Client: A lone phenylalanine sits among arginines and isoleucines at a site on large ribosomal subunit protein eL31, from the TACK group of archaea. What suits that surface?

The target sequence is: MAEERKIFLRLGRIVREKYPRRRRAAGEVRTIRRIVARIMKIDQEKVKIDPLLNEIIWSRGNNPPRRLRISVEYDEEEGLATVKPLFE

The starting minibinder is: MNIDDLEILYNLVLNEFFGGGLLEEFIKSGVLSKRNFEIVENFRKELKKAKESGADMSEYEKKADDFYDAMKKELEQ

This is the structural model for those sequences.
Amino acid sequence: MAEERKIFLRLGRIVREKYPRRRRAAGEVRTIRRIVARIMKIDQEKVKIDPLLNEIIWSRGNNPPRRLRISVEYDEEEGLATVKPLFE
Amino acid sequence: MNIDDLEILYNLVLNEFFGGGLLEEFIKSGVLSKRNFEIVENFRKELKKAKESGADMSEYEKKADDFYDAMKKELEQ
């Protein structure tokens, strides 16, 4: 059984405070994974970042989006959450 | 309140502006101490009142910044 959650994240401040400029895109991916894992109450290793979302985060090098809409699809049977960009 | 929870609360403030309910779910999950539950619930109520009074997204963002600053200062003690 799968369920979907649409989340609007404000990431810019947290990423800038925790990561130097050259690591901010990777830091944003890590931050998203941590947030989603906490919301879905699963281990971070069970959170999968969709390749398109990763591409969006890296599209400007280490200058990732400060705000981001995502869709989180949770597969209860496998315990996996897949994080995709939301274009609405 | 630990720093990870604070980051989650901060990142979800815009969901409250759009009526998502995720902050309420997080609060009700039972992971917060009684004191932290009261602090976060009061913050959620302030956001609700602000929306009812016509606050825009920028005001929600400022409230999130102020909340984060206050809680982070408390954590450093």

Consultant: All the structures and shifts in binding here are computed predictions, with no measurement behind them. The binder's first helix lays Ile8, Leu12 and Phe18 against target Ile35, Ile39 and Phe8, respectively. Helices 2 and 4 add contacts, and acidic binder side chains pair with the target's many positive charges.

Client: How does the first trial, F18L/D69M, fare?

Consultant: It is inferior to the start by the score, so it is dropped. Binder Phe18 rests on target Phe8, and Asp69 in helix 4 pairs with target Arg13. The changes remove a ring and a charge, but the variant has no reliable pose to show which matters.

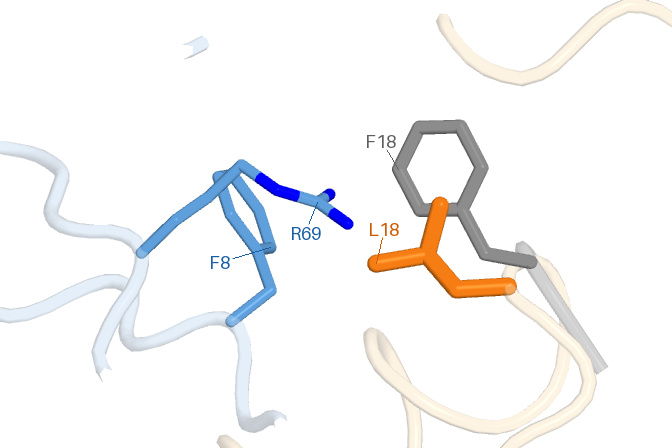
F18L near target Phe8 and Arg69, with the old side chain gray, the new one orange and target residues blue. The close-ups each come from a single predicted structure, whose polar contacts are dashed; some don't hold up in repeat predictions, and the text doesn't count them.

Client: What about F18E/E25D?

Consultant: That is far superior by the score and becomes the current lead. Binder Glu18 trades packing on target Phe8 for a salt bridge with target Arg69. In helix 2, the shorter Asp25 loses the bridge to target Arg5. Elsewhere, binder Asp4 gains packing on target Arg34, while Leu14 lets go of target Phe8 and Glu61 of target Arg10. The new charge pair plausibly helps, though neither change is tested alone.

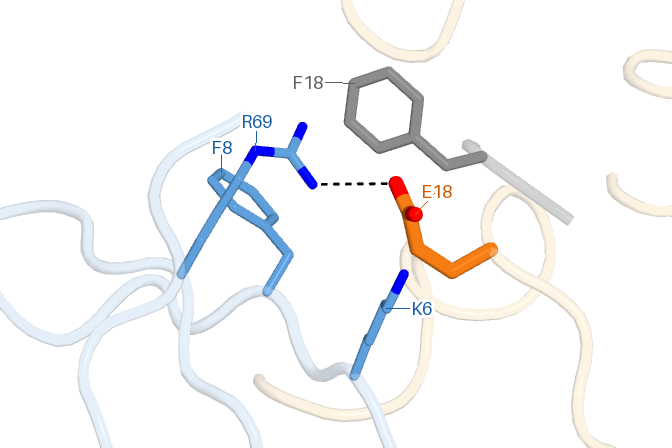
F18E beside target Lys6, Phe8 and Arg69.

Client: With those carried forward, what does G19L/A70V do?

Consultant: It is computed to be strongly unfavorable. Leu19, in a binder loop, only grazes target Lys6 and Ile7, and position 70 in helix 4 has no steady contact either way. Helix 2 gains polar contacts, but binder Asp5 loses its bridge to target Arg38. The loop may need glycine's flexibility.

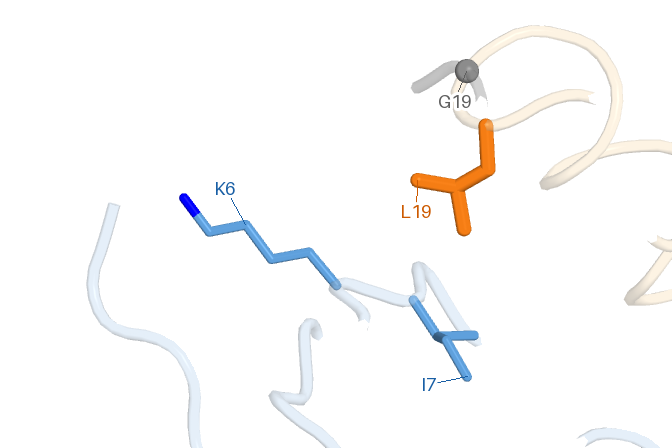
G19L near target Lys6 and Ile7.

Client: And V31I/M57F?

Consultant: By the score, it is inferior to the current lead. Binder loop residue 31 still just brushes target Arg38, and Phe57 in helix 4 lies on target Phe8 as methionine does. Binder Glu61 regains its bridge to target Arg10, while Asn11 leaves target Ile35. These contacts don't clearly explain the decline.

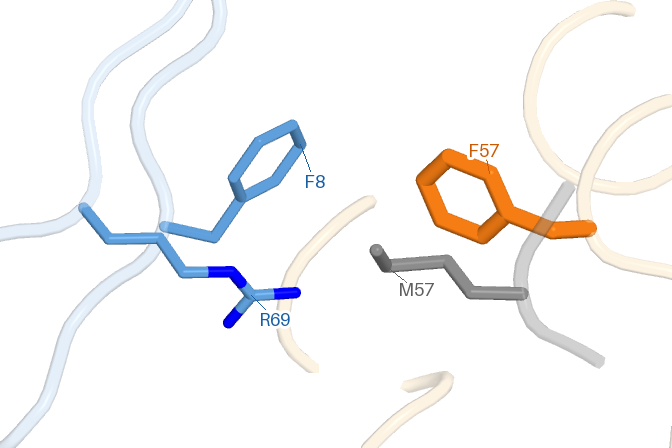
M57F with target Phe8 and Arg69.

Client: How does D5F/E7D come out?

Consultant: Far inferior by the score. In the current lead's first helix, Asp5 pairs with target Arg38, while Glu7 lies against target Ile14 and bridges to Lys18 and Arg34. The variant cannot be placed reliably, but removing one acid and shortening the other probably suits this basic patch poorly.

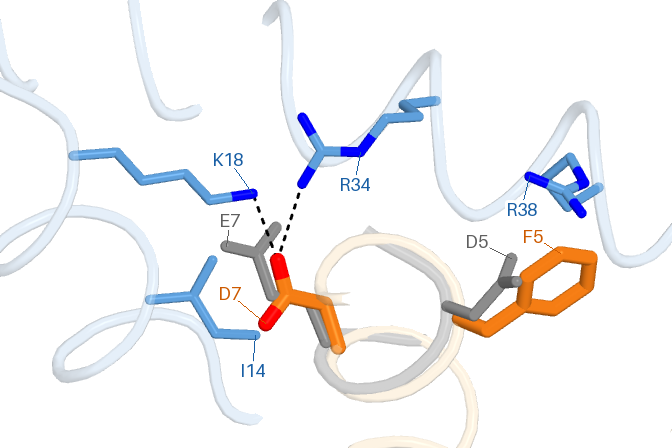
D5F/E7D among target Ile14, Lys18, Arg34 and Arg38.

Client: What happens with D4L/L22F?

Consultant: The pair is computed to be very unfavorable. Binder Leu4 still lies against target Arg34 but cannot make aspartate's salt bridges to it and Lys18. In helix 2, Leu22's packing on target Arg5 and Ile7 dwindles to a glancing touch of Phe22 on Arg5. Either loss could be responsible.

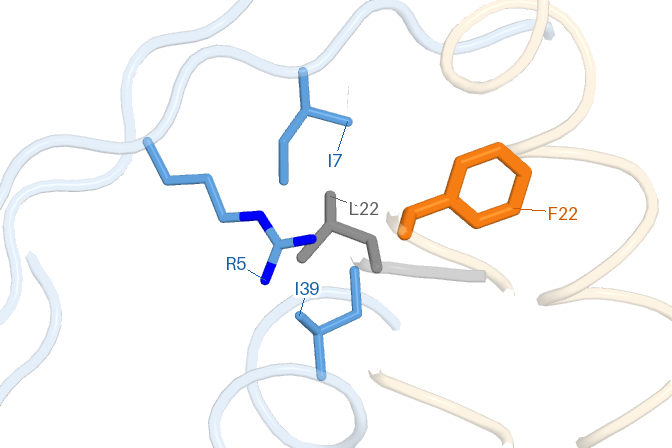
L22F near target Arg5, Ile7 and Ile39.

Client: And Y10W/L22M?

Consultant: It is much inferior by the score, with no trustworthy pose. In the current lead, Tyr10 of helix 1 hydrogen-bonds to target Arg10 and rests against it and Ile14. Tryptophan may be too bulky there, or flexible methionine may replace Leu22 poorly against target Arg5 and Ile7.

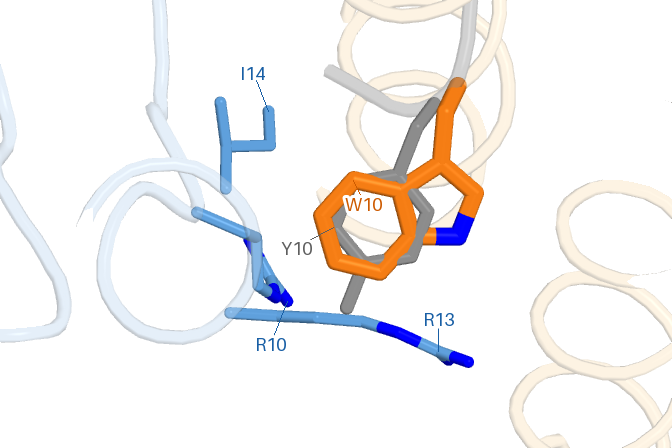
Y10W with target Arg10, Arg13 and Ile14.

Client: What does E7A/S29A give?

Consultant: A result computed to be highly unfavorable. Alanine cannot reproduce binder Glu7's bridges to target Lys18 and Arg34, whereas Ser29 in helix 2 has only a faint contact with target Arg38 to lose. That points toward Glu7, although the variant's placement is uncertain.

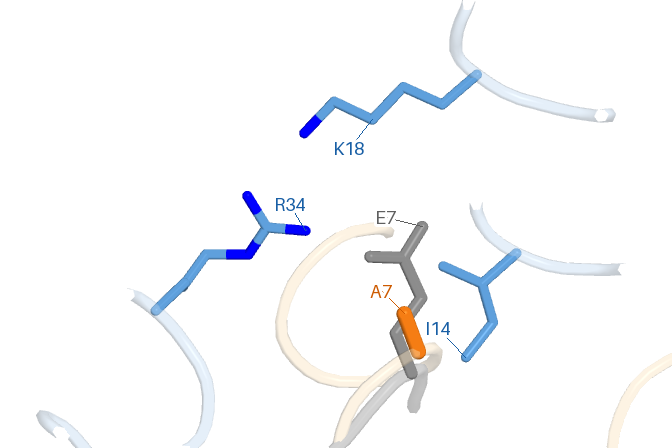
E7A near target Ile14, Lys18 and Arg34.

Client: How about E7N/L22F?

Consultant: This trial is far inferior by the score. Binder Asn7 keeps the contact with target Ile14 but loses both salt bridges. Here Phe22 does settle against target Arg5, Ile7 and Ile39, and binder Glu18 and Glu61 gain contacts too. The added packing apparently fails to make up for the missing charge, though phenylalanine may carry its own cost.

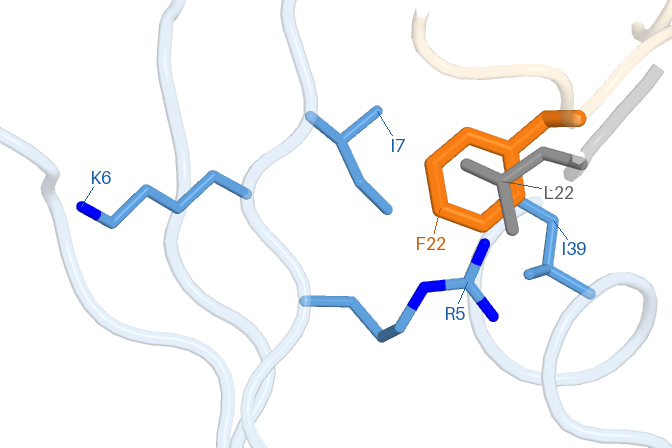
L22F among target Arg5, Lys6, Ile7 and Ile39.

Client: Where does D5E/N15V land?

Consultant: It is computed to be markedly unfavorable. Binder Asn15, in helix 1, touches target Phe8 and hydrogen-bonds to its backbone, a bond that valine's side chain cannot make. Glu5 retains the charge that pairs with target Arg38 but lengthens its reach. Without a dependable pose, the missing hydrogen bond is only a suspect.

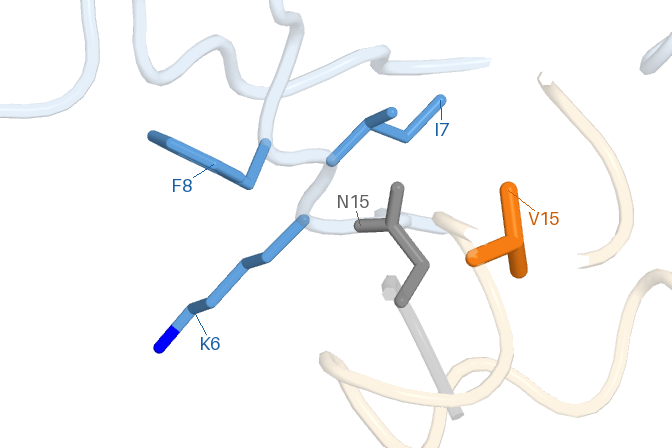
N15V, laid onto the earlier design's pose, with target Lys6, Ile7 and Phe8.

Client: And D4E/Y68D?

Consultant: By the score it is greatly inferior, and its pose is unresolved. Binder Tyr68, in helix 4, leans on target Arg13 and hydrogen-bonds to Glu17. Aspartate removes the ring and could repel that glutamate. Lengthening binder Asp4 might also disturb its bridges to target Lys18 and Arg34.

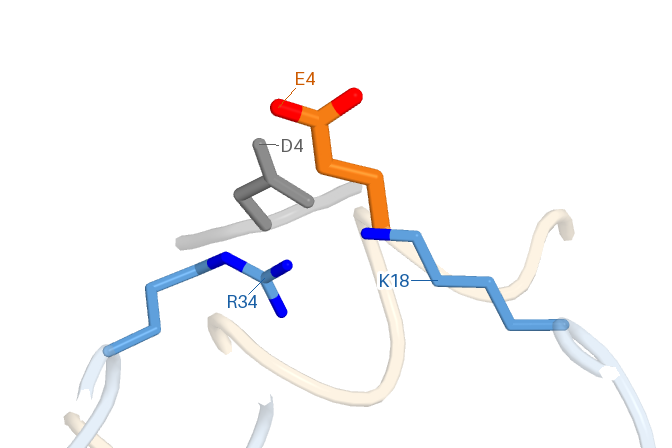
D4E beside target Lys18 and Arg34.

Client: What comes of L12N/E18D?

Consultant: Together they are computed to be strongly unfavorable. No convincing pose emerges, but polar asparagine seems a poor substitute for binder Leu12 on hydrophobic target Ile39. Aspartate may also fall short of target Arg69, which binder Glu18 reaches.

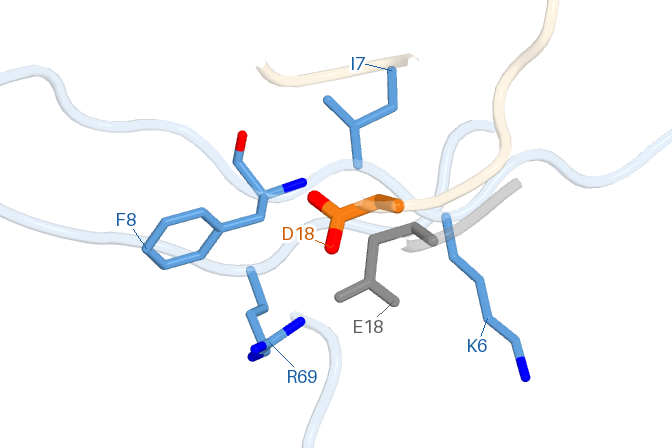
E18D, overlaid on the earlier design's pose, with target Lys6, Ile7, Phe8 and Arg69.

Client: How does I8H/Y10F compare?

Consultant: It is far inferior to the current lead by the score. Binder Ile8 nestles against target Ile35 and Arg38, where histidine would be more polar and differently shaped. Phe10 lacks tyrosine's hydroxyl, the likely partner for target Arg10. Both explanations are tentative, since the variant has no settled placement.

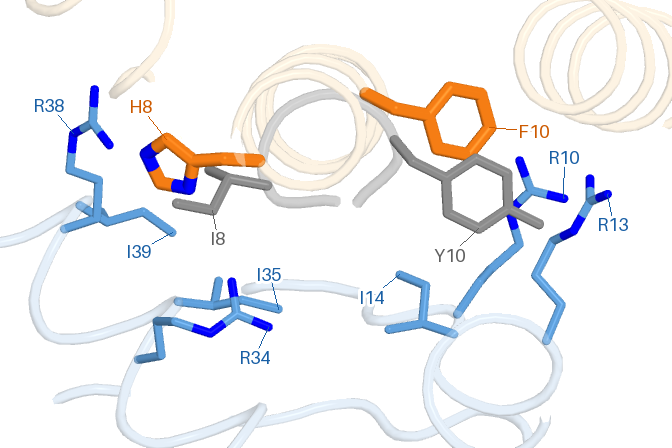
I8H/Y10F, laid onto the earlier design's pose, with target residues including Arg10, Ile14, Ile35 and Arg38.

Client: What about L22G/E61L?

Consultant: That is computed to be very unfavorable. Without a side chain, binder residue 22 loses target Ile7 and scarcely reaches Arg5, and glycine may also loosen helix 2. In helix 4, Leu61 swaps a salt bridge with target Arg67 for a light touch on Arg10. Binder Glu18 gains packing on target Phe8, evidently too little to compensate.

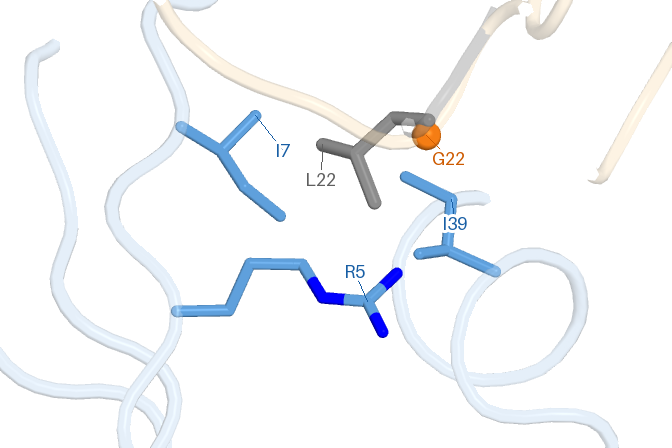
L22G near target Arg5, Ile7 and Ile39.

Client: And D4Y/L14E?

Consultant: Much inferior by the score. Tyrosine removes the charge that binder Asp4 offers target Lys18 and Arg34. Glutamate replaces Leu14 of helix 1, which lies along target Arg10. An acid near arginine sounds attractive, but arginine's hydrocarbon stem is also a packing surface. The pose is too uncertain to say more.

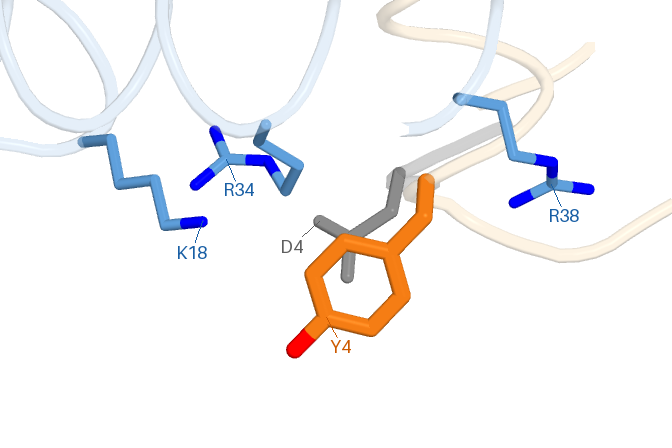
D4Y with target Lys18, Arg34 and Arg38.

Client: What does N11V/K34E do?

Consultant: It is computed to be strongly favorable, and both changes join the current lead. In helix 1, Asn11 contacts target Leu9 and Ile35 and hydrogen-bonds to the backbone of Arg10; Val11 keeps only Ile35. Binder residue 34, in helix 3, has no steady contact before or after.

Elsewhere, binder Glu18 gains packing on target Phe8, and Glu61 and Asp65 gain bridges to target Arg10 and Arg13, respectively. Binder Tyr10 releases target Arg10, and Met57 leaves target Phe8. Valine may suit the hydrophobic patch, and swapping lysine for glutamate may complement the basic target from a distance, but the credit can't be divided.

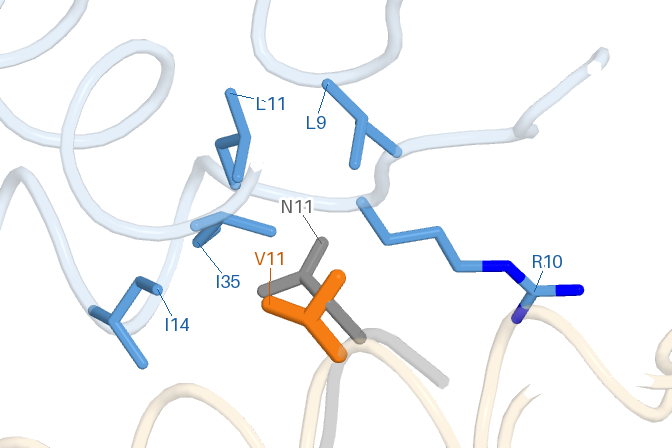
N11V among target Leu9, Arg10, Leu11, Ile14 and Ile35.

Client: On that background, how does I8V/L22E fare?

Consultant: By the score, it is far inferior. Valine trims binder Ile8 where it meets target Ile35 and Arg38. Leu22 now sits on target Ile7 and Ile39, so glutamate would bring charge to a greasy surface. Poorer hydrophobic packing is a reasonable guess, with no firm pose to confirm it.

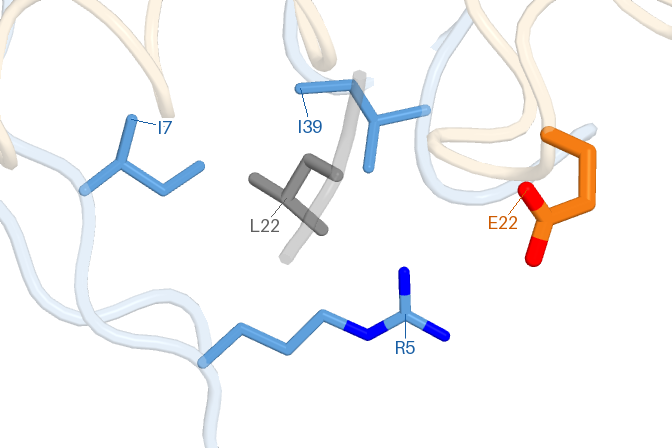
L22E, overlaid on the earlier design's pose, with target Arg5, Ile7 and Ile39.

Client: And G19L/K62A?

Consultant: The combination is computed to be highly unfavorable. Unlike glycine, binder Leu19 rests on target Ile7, while position 62 in helix 4 makes no lasting contact either way. Binder Val11, Asn15 and Glu61 gain packing, but Leu22 loses target Ile39. Contacts alone don't explain so large a drop. Both trials containing G19L fit a loop that prefers glycine, though neither isolates it.

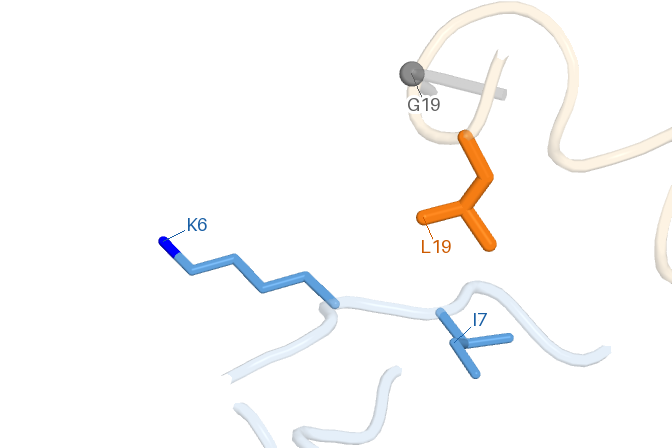
G19L, with the old binder laid onto the new pose, near target Lys6 and Ile7.

Client: Which design is best overall?

Consultant: The one carrying N11V/F18E/E25D/K34E, which is far superior to the start by the score and has a confidently predicted interface.

Its sequence is: MNIDDLEILYVLVLNEFEGGGLLEDFIKSGVLSERNFEIVENFRKELKKAKESGADMSEYEKKADDFYDAMKKELEQ

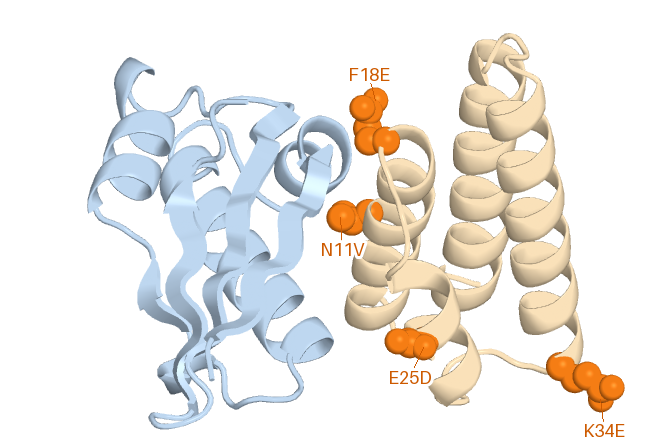
The whole final complex, with the target pale blue, the binder pale orange and side chains that differ from the start as orange spheres.

Client: So what does this target want from a binder?

Consultant: The predictions favor a hydrophobic center ringed by acids, carried mainly by helix 1. Binder Ile8, Val11 and Leu12, with Leu22 of helix 2, offer aliphatic side chains to target Ile35, Ile39 and Ile7. Around them, binder Asp4 and Glu7 pair with target Lys18 and Arg34, Asp5 with target Arg38, and Glu18 with target Arg69. Binder Asn15 holds the backbone of target Phe8, and Tyr10 covers target Arg13 and Ile14. Helix 4 adds acids for target Arg10 and Arg13, plus Tyr68 and Lys72 for target Glu17.

Because the changes come in pairs, rules for single positions remain inferences. Still, the predictions argue against neutralizing or resizing the acids of helix 1, putting polar or smaller residues at binder positions 8, 12 and 22, or placing leucine at Gly19. They favor keeping those charge pairs even when a substitute design offers extra packing.